# Side-chain changes in a minibinder for a DUF835 protein

The target is a DUF835 domain-containing protein from Thermococcus celer.

Target sequence: MKKDLKSFWISNTICKHCIPPRTLLESLEELAEEELEVILIENLEALYLVAKDFKSFYLKLTKLRDLSIQKKHYLVLSVNKDILENGEWDILTSEFKYIP

Starting minibinder: MKKRKKKKLKPSELTEDEKKIFDAIASYLEEKGGSDVEENAEIEVEEDDDERSVIIRFYYEEGGLNRVRELFMISYKGELYVIFLENDYESSLN

Modelled complex:
Amino acid sequence: MKKDLKSFWISNTICKHCIPPRTLLESLEELAEEELEVILIENLEALYLVAKDFKSFYLKLTKLRDLSIQKKHYLVLSVNKDILENGEWDILTSEFKYIP
Amino acid sequence: MKKRKKKKLKPSELTEDEKKIFDAIASYLEEKGGSDVEENAEIEVEEDDDERSVIIRFYYEEGGLNRVRELFMISYKGELYVIFLENDYESSLN
């Protein structure tokens, strides 16, 4: 099962592995709970672009994390650090841990 | 507050869940054209009583550019919270 990874690219482009940013959560909710244990989401920059601000983007990420726990798959989020403003990366890596 | 120290790990020292993700990402990068991605990866851990943070740097070549991606895996009280895989370019790696 070493290659049980499914990757998606966030884009409005019609393509085999593309998911539109506005329907990302709905699309991931429809994934079957089967042999696919690792889900890679690439181009989170597109999700950030449709969010109004960093707080909205962060909230969407927390919903994705919650879904992955519910579906029992590992969610890997790929984001280019260069799209983030000062301090936002630190917030993501620190607060996304949900340190109580 | 406890002092956290970075420690290098071998792939065999990852937990079962961490190893599964490591293997999946390494294979994914090798499919995109990388060579020896799993063998060249660097693994660091920071750990205290409640939290374990693992950072894995994957080194590979894609489209003529040397790339580094970082995988962050955070475990809190045994629950694994994952993940940002950052794209970095290292043009100085020849």

All structures and binding outcomes here are computed predictions, not experimental measurements.

## Trial 1: Asp23→Gln + Leu85→Trp

Asp23→Gln + Leu85→Trp leaves predicted binding essentially unchanged, and the starting design remains the incumbent. Binder position 23, in the first helix, makes no lasting target contact with either side chain. In the fourth strand, Trp85 keeps leucine's backbone hydrogen bonds to target Leu77 and Val79, loses the one to Ser78 and packs against Leu40. The strand pairing depends on the main chain, which may explain why a larger ring is tolerated.

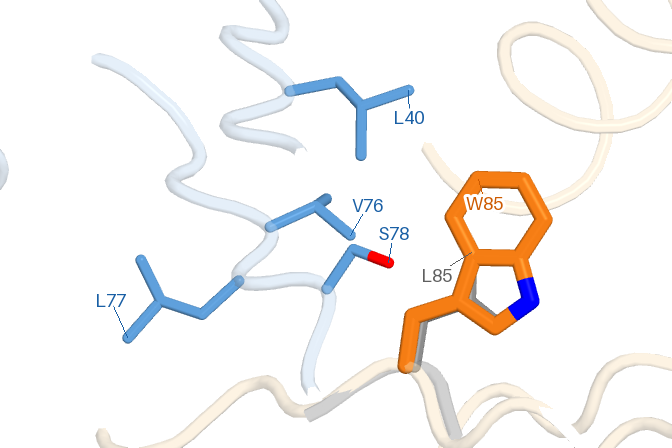
Leu85→Trp beside target Leu40, Val76, Leu77 and Ser78, with the old side chain gray, the new one orange and target residues blue. Here and below, any dashes link polar atoms that lie close in one sampled model; only those that persist from model to model count as bonds in the text.

## Trial 2: Glu31→Ile + Glu86→Lys

With Glu31→Ile + Glu86→Lys, the design ranks about level with the incumbent. Helix residue Glu31 only grazes target Lys3, and isoleucine finds no regular partner. In the fourth strand, Lys86 replaces a salt bridge to target Lys81 with a like-charge pairing, but packs against both Lys81 and Trp89. The added packing may offset the repulsion.

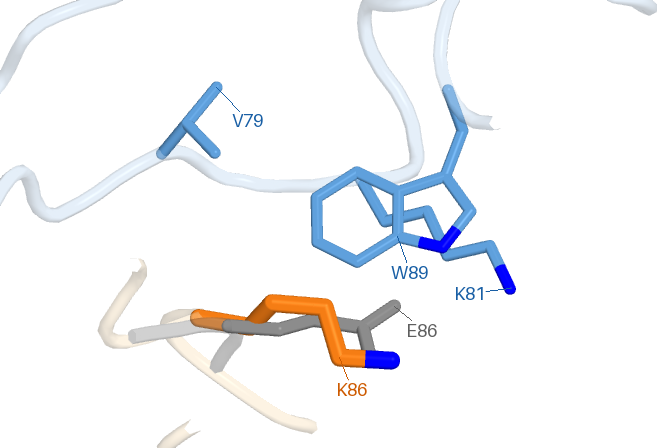
Glu86→Lys with target Val79, Lys81 and Trp89.

## Trial 3: Phe84→His

Phe84→His is predicted to destabilize the complex and is dropped. Phe84, in the binder's fourth strand, fills a hydrophobic pocket formed by target Leu61, Leu77, Val79, Trp89 and Leu92. Histidine instead lies against target Val76 and Ser78 and takes up the backbone bonds to Leu77 and Val79 previously made by binder Leu85. The strand appears to slip by one residue, probably because the polar ring is poorly suited to burial in that pocket.

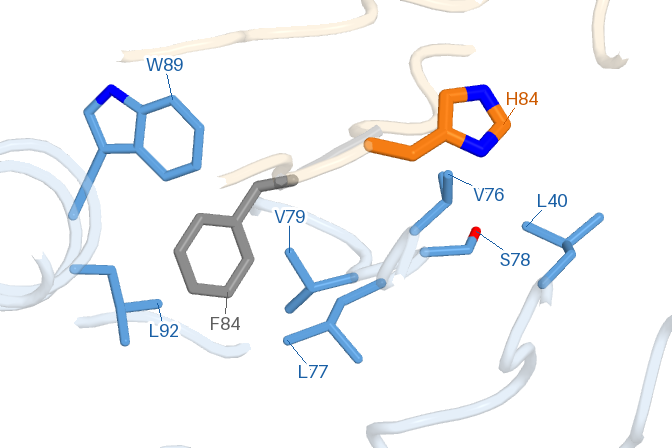
Phe84→His with target Val76, Leu77, Ser78, Val79, Trp89 and Leu92.

## Trial 4: Asp23→Trp

Predicted affinity hardly moves with Asp23→Trp. Neither side chain engages the target consistently from this position in the first helix, so the large aromatic ring has no evident surface to bury itself against. Asp23 stays.

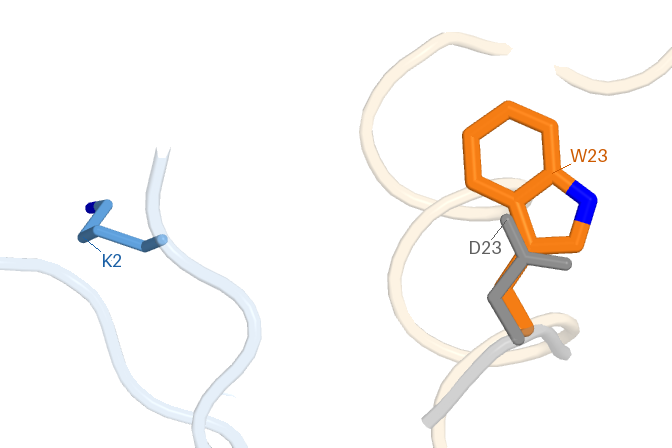
Asp23→Trp with target Lys2.

## Trial 5: Ile21→Trp + Glu86→Gln

The pair Ile21→Trp + Glu86→Gln ranks far worse, and the binder can no longer be placed on the target with confidence. In the incumbent, helix residue Ile21 rests on target Tyr74, while Glu86 forms the salt bridge to target Lys81. Since position 86 accepted lysine, crowding by Trp21 is the more plausible cause. Neither change is tested alone, however, and there are no reliable new contacts to inspect.

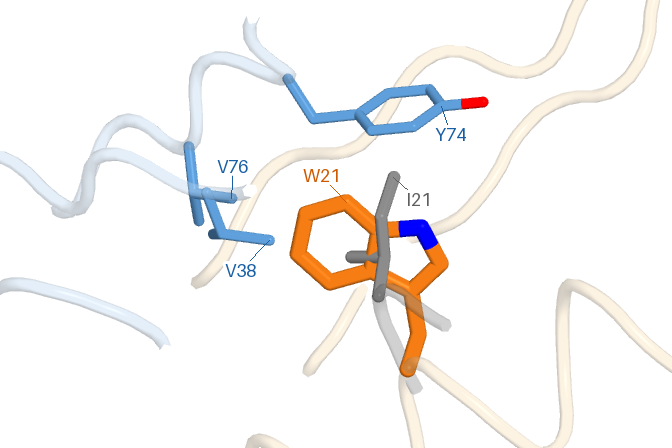
Ile21→Trp with target Val38, Tyr74 and Val76.

## Trial 6: Asp23→Glu + Tyr28→Glu

Asp23→Glu + Tyr28→Glu makes little difference to predicted binding, and neither change is kept. Position 23 again has no persistent partner. Further along the helix, Tyr28 covers target Leu5, Ser7, Leu40 and Glu42 and hydrogen-bonds to the last, whereas glutamate only brushes Leu5 and Ser7. Binder Asn87 gains a hydrogen bond to target Ser78, but the contacts do not clearly explain why losing so much packing costs so little.

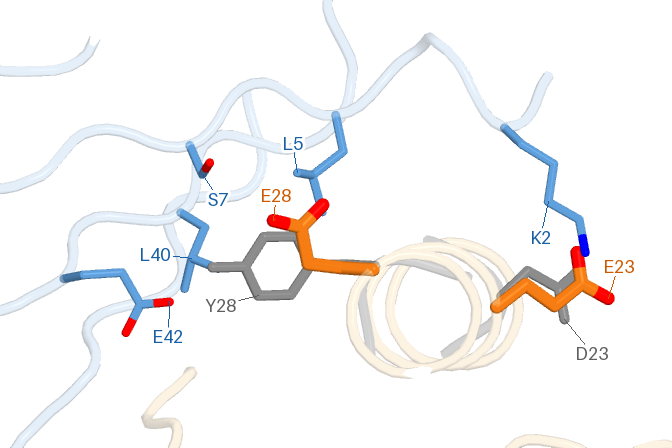
Tyr28→Glu and Asp23→Glu with target Lys2, Leu5, Ser7, Leu40 and Glu42.

## Trial 7: Glu86→Leu

Glu86→Leu is predicted to stabilize the complex, and this design becomes the incumbent. Leucine gives up the salt bridge but packs against target Lys81 and Trp89, while the neighboring binder Leu85 gains contact with target Leu40. A nonpolar side chain suits both the tryptophan ring and the hydrocarbon part of the lysine. Lys86 reached the same residues in trial 2, so leucine's advantage may be packing there without charge repulsion.

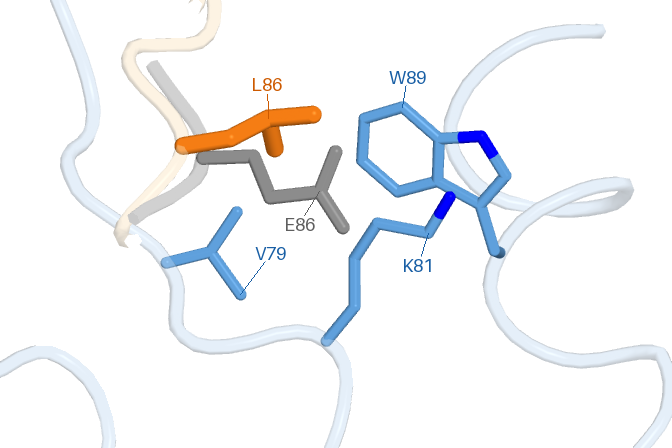
Glu86→Leu with target Val79, Lys81 and Trp89.

## Trial 8: Arg69→Leu

Predicted affinity is lower with Arg69→Leu, so arginine stays. From the binder's third strand, Arg69 forms a salt bridge with target Glu42 and a hydrogen bond with Ser78. Leucine can make neither and has no stable target contact. Binder Tyr28 and Leu85 also lose some packing, and new contacts to target Lys97 evidently do not compensate. This polar patch appears to favor a long, positively charged hydrogen-bond donor.

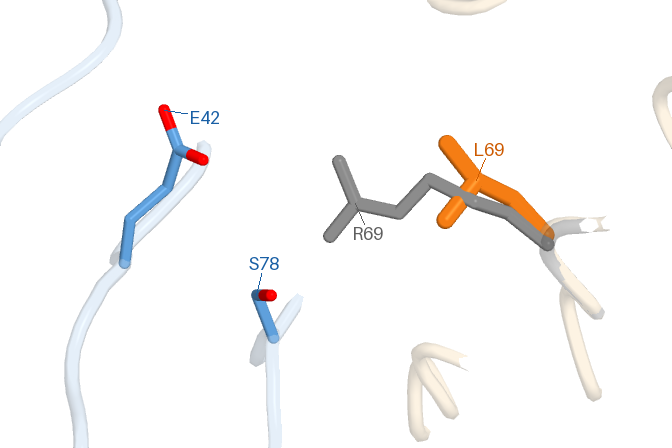
Arg69→Leu with target Glu42 and Ser78.

## Trial 9: Phe72→Met

Phe72→Met ranks about the same as the incumbent and is not adopted. Both side chains pack against target Trp89 from the third strand, and binder Tyr81 picks up contact with target Phe96. A flexible hydrophobic chain seems to serve as well as a ring here.

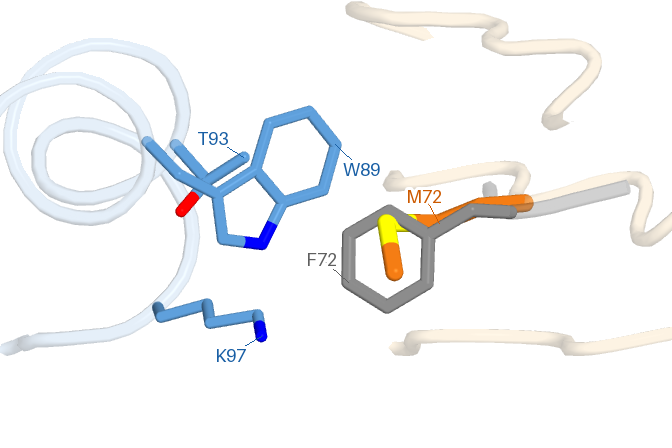
Phe72→Met with target Trp89, Thr93 and Lys97.

## Trial 10: Tyr76→Phe

Predicted binding is effectively unchanged by Tyr76→Phe. This third-strand position has no sustained target contact before or after, so removing the hydroxyl breaks no interface bond. The incumbent keeps tyrosine.

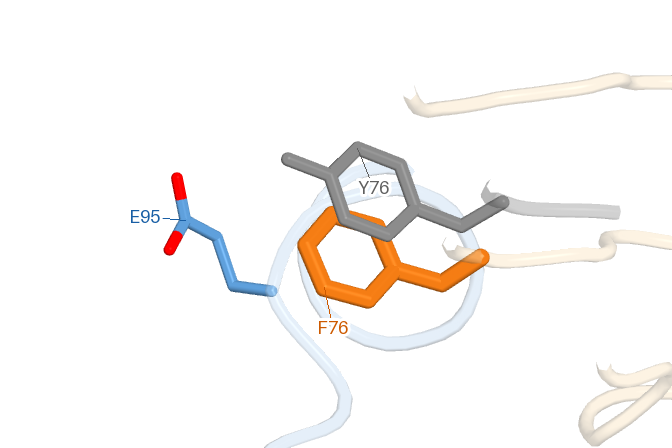
Tyr76→Phe with target Glu95.

## Trial 11: Tyr81→Glu

Tyr81→Glu ranks neither clearly higher nor lower, and the incumbent stands. In the loop before the binder's fourth strand, tyrosine makes only glancing contact with target Arg65, whereas glutamate forms a salt bridge with it. Binder Leu85 also gains a backbone hydrogen bond to target Ser78. The charge pair may add little because both partners must give up interactions with water to form it.

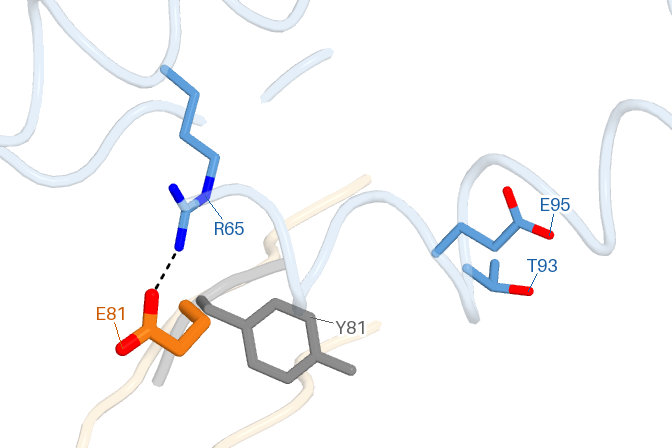
Tyr81→Glu with target Arg65, Thr93 and Glu95.

## Trial 12: Asp17→Glu

Asp17→Glu leaves predicted affinity about where it was and is not kept. Near the start of the binder's first helix, either acid packs against target Tyr74 and hydrogen-bonds to it. The site appears to accommodate a carboxylate at either length.

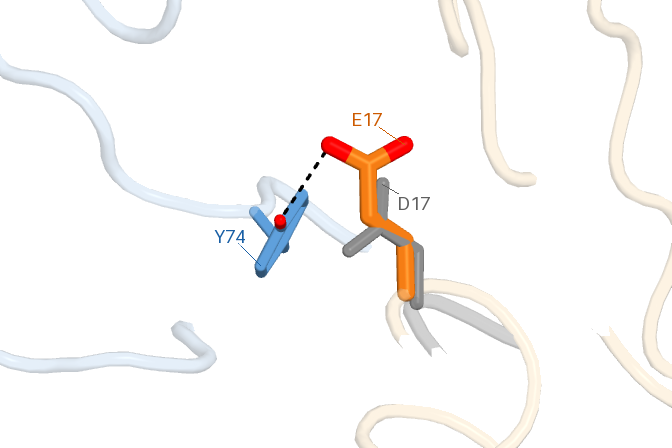
Asp17→Glu with target Tyr74.

## Trial 13: Tyr81→Pro

Predicted binding is improved by Tyr81→Pro, which joins Leu86 in the new incumbent. In place of tyrosine's marginal contact with target Arg65, proline packs against Lys97. Binder Ile74 and Tyr76 gain contacts with target Lys97 and Tyr98, respectively, while binder Ile83 leaves target Tyr74 and Leu85 leaves Leu40.

Binder Leu85 now points into the pocket that Phe84 originally filled, touching target Leu77, Trp89, Leu92 and Thr93, so the fourth strand appears to have shifted by one residue. Proline restricts the backbone and may favor this arrangement of the loop and strand, which glutamate did not produce.

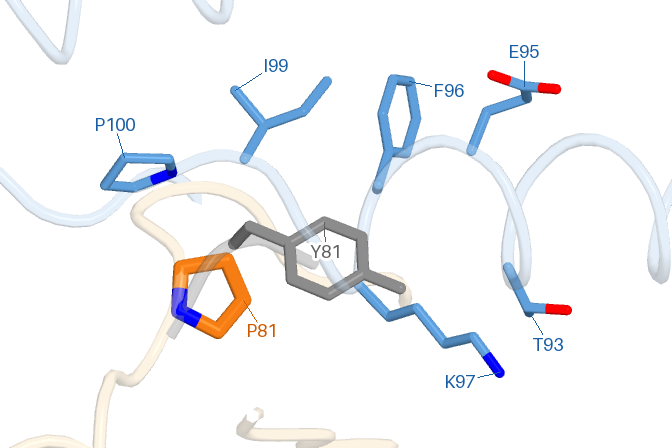
Tyr81→Pro with target Phe96, Lys97 and Ile99.

## Trial 14: Val82→Ser + Leu85→Phe

Val82→Ser + Leu85→Phe ranks higher, and both changes enter the incumbent. Loop residue Ser82 keeps valine's backbone bond to target Leu75 and exchanges packing on Ile69 for contact and a hydrogen bond with Ser68. Phe85 retains leucine's pocket contacts and also reaches target Leu61 and Phe96. Binder Glu79 gains contact with target Ile99.

Fuller occupation of the hydrophobic pocket is a plausible source of the gain, although neither change is isolated. Unlike Trp85 in trial 1, this ring is introduced when position 85 already faces the pocket.

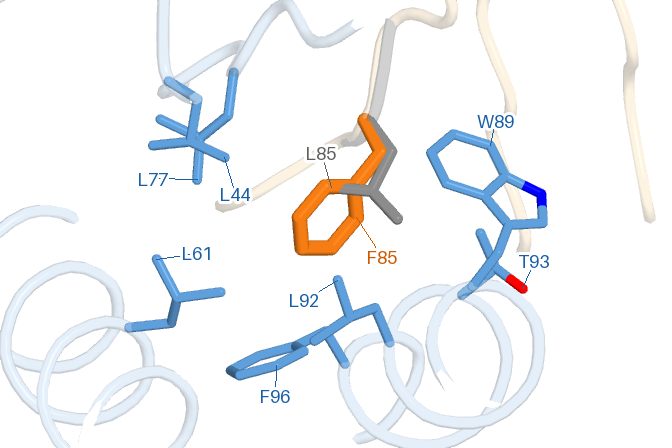
Leu85→Phe with target Leu44, Leu61, Leu77, Trp89, Leu92, Thr93 and Phe96.

## Trial 15: Ile74→Val

With Ile74→Val, predicted affinity stays much the same, and isoleucine is retained. The shorter third-strand side chain still packs against target Lys97, suggesting that the extra carbon is dispensable. Binder Glu51 gains a hydrogen bond to target Tyr98, while binder Leu80 and Phe85 lose touch with target Tyr74 and Thr93, respectively.

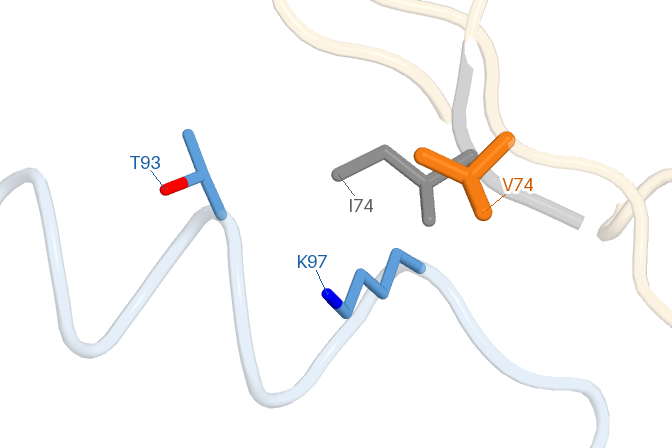
Ile74→Val with target Thr93 and Lys97.

## Trial 16: Phe72→Leu + Ser82→Pro

Phe72→Leu + Ser82→Pro ranks roughly equal to the incumbent and is not carried forward. Leu72 loses the third strand's contact with target Trp89. In the loop, Pro82 gives up the hydrogen bond to target Ser68 but packs against Arg65, Ser68 and Ile69 and preserves the backbone bond to Leu75. Binder Phe85 trades target Thr93 for Leu44. Gains and losses may cancel, and the serine hydroxyl appears not to be essential.

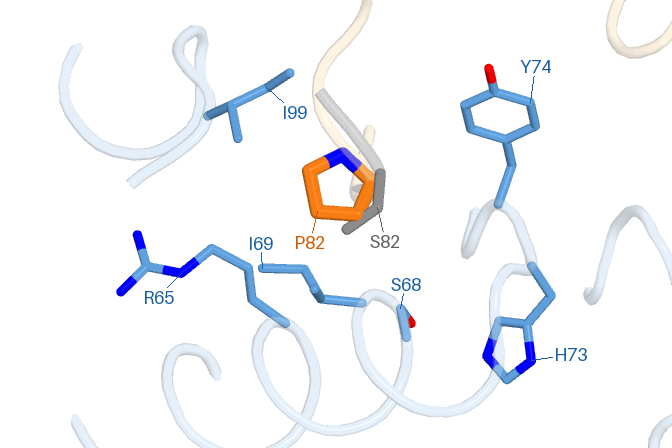
Ser82→Pro with target Arg65, Ser68 and Ile69.

## Final design

The best design is the incumbent from trial 14, carrying Tyr81→Pro + Val82→Ser + Leu85→Phe + Glu86→Leu. It ranks far better than the start, and its interface is predicted with confidence.

Final sequence: MKKRKKKKLKPSELTEDEKKIFDAIASYLEEKGGSDVEENAEIEVEEDDDERSVIIRFYYEEGGLNRVRELFMISYKGELPSIFFLNDYESSLN

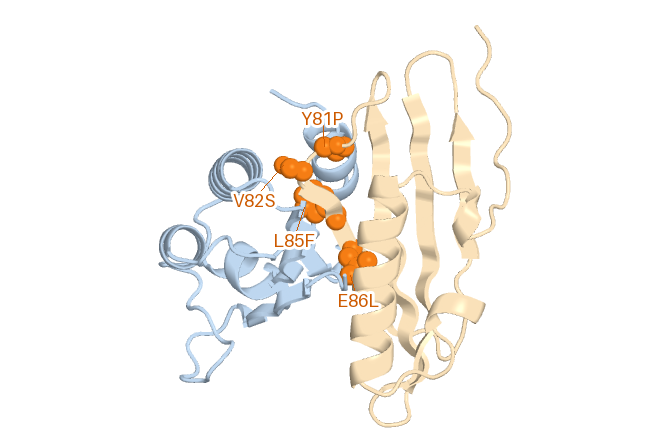
The final complex, with the target pale blue, the binder pale orange and side chains that differ from the start as orange spheres.

## What the predictions favor against this target

The predictions favor a binder strand that pairs with the target backbone at Leu75, Leu77 and Val79 and places a large hydrophobic side chain in the pocket lined by target Leu61, Leu77, Trp89, Leu92 and Phe96. Binder Phe84 is that anchor at first, and Phe85 after the strand shifts. Proline is favored at binder position 81, ahead of the strand, and leucine at 86. In the final pose Leu86 lies on target Val76 and Ser78, with binder Asn87 taking over the contacts to Lys81 and Trp89. A position's needs therefore have to be reassessed whenever the strand moves.

Around this core, the predictions favor binder Arg69 against target Glu42 and Ser78. The first helix supplies an acid at position 17 and Ile21 against target Tyr74, with Ala24 and Ile25 covering target Leu5, Val38 and Val76. Binder positions 23, 28, 72, 74 and 82 tolerate the alternatives tried, and a salt bridge to target Arg65 brings no clear predicted benefit.

The changes to avoid are a polar ring in place of the pocket anchor, a nonpolar replacement for binder Arg69 and, less certainly, a bulky side chain at binder position 21.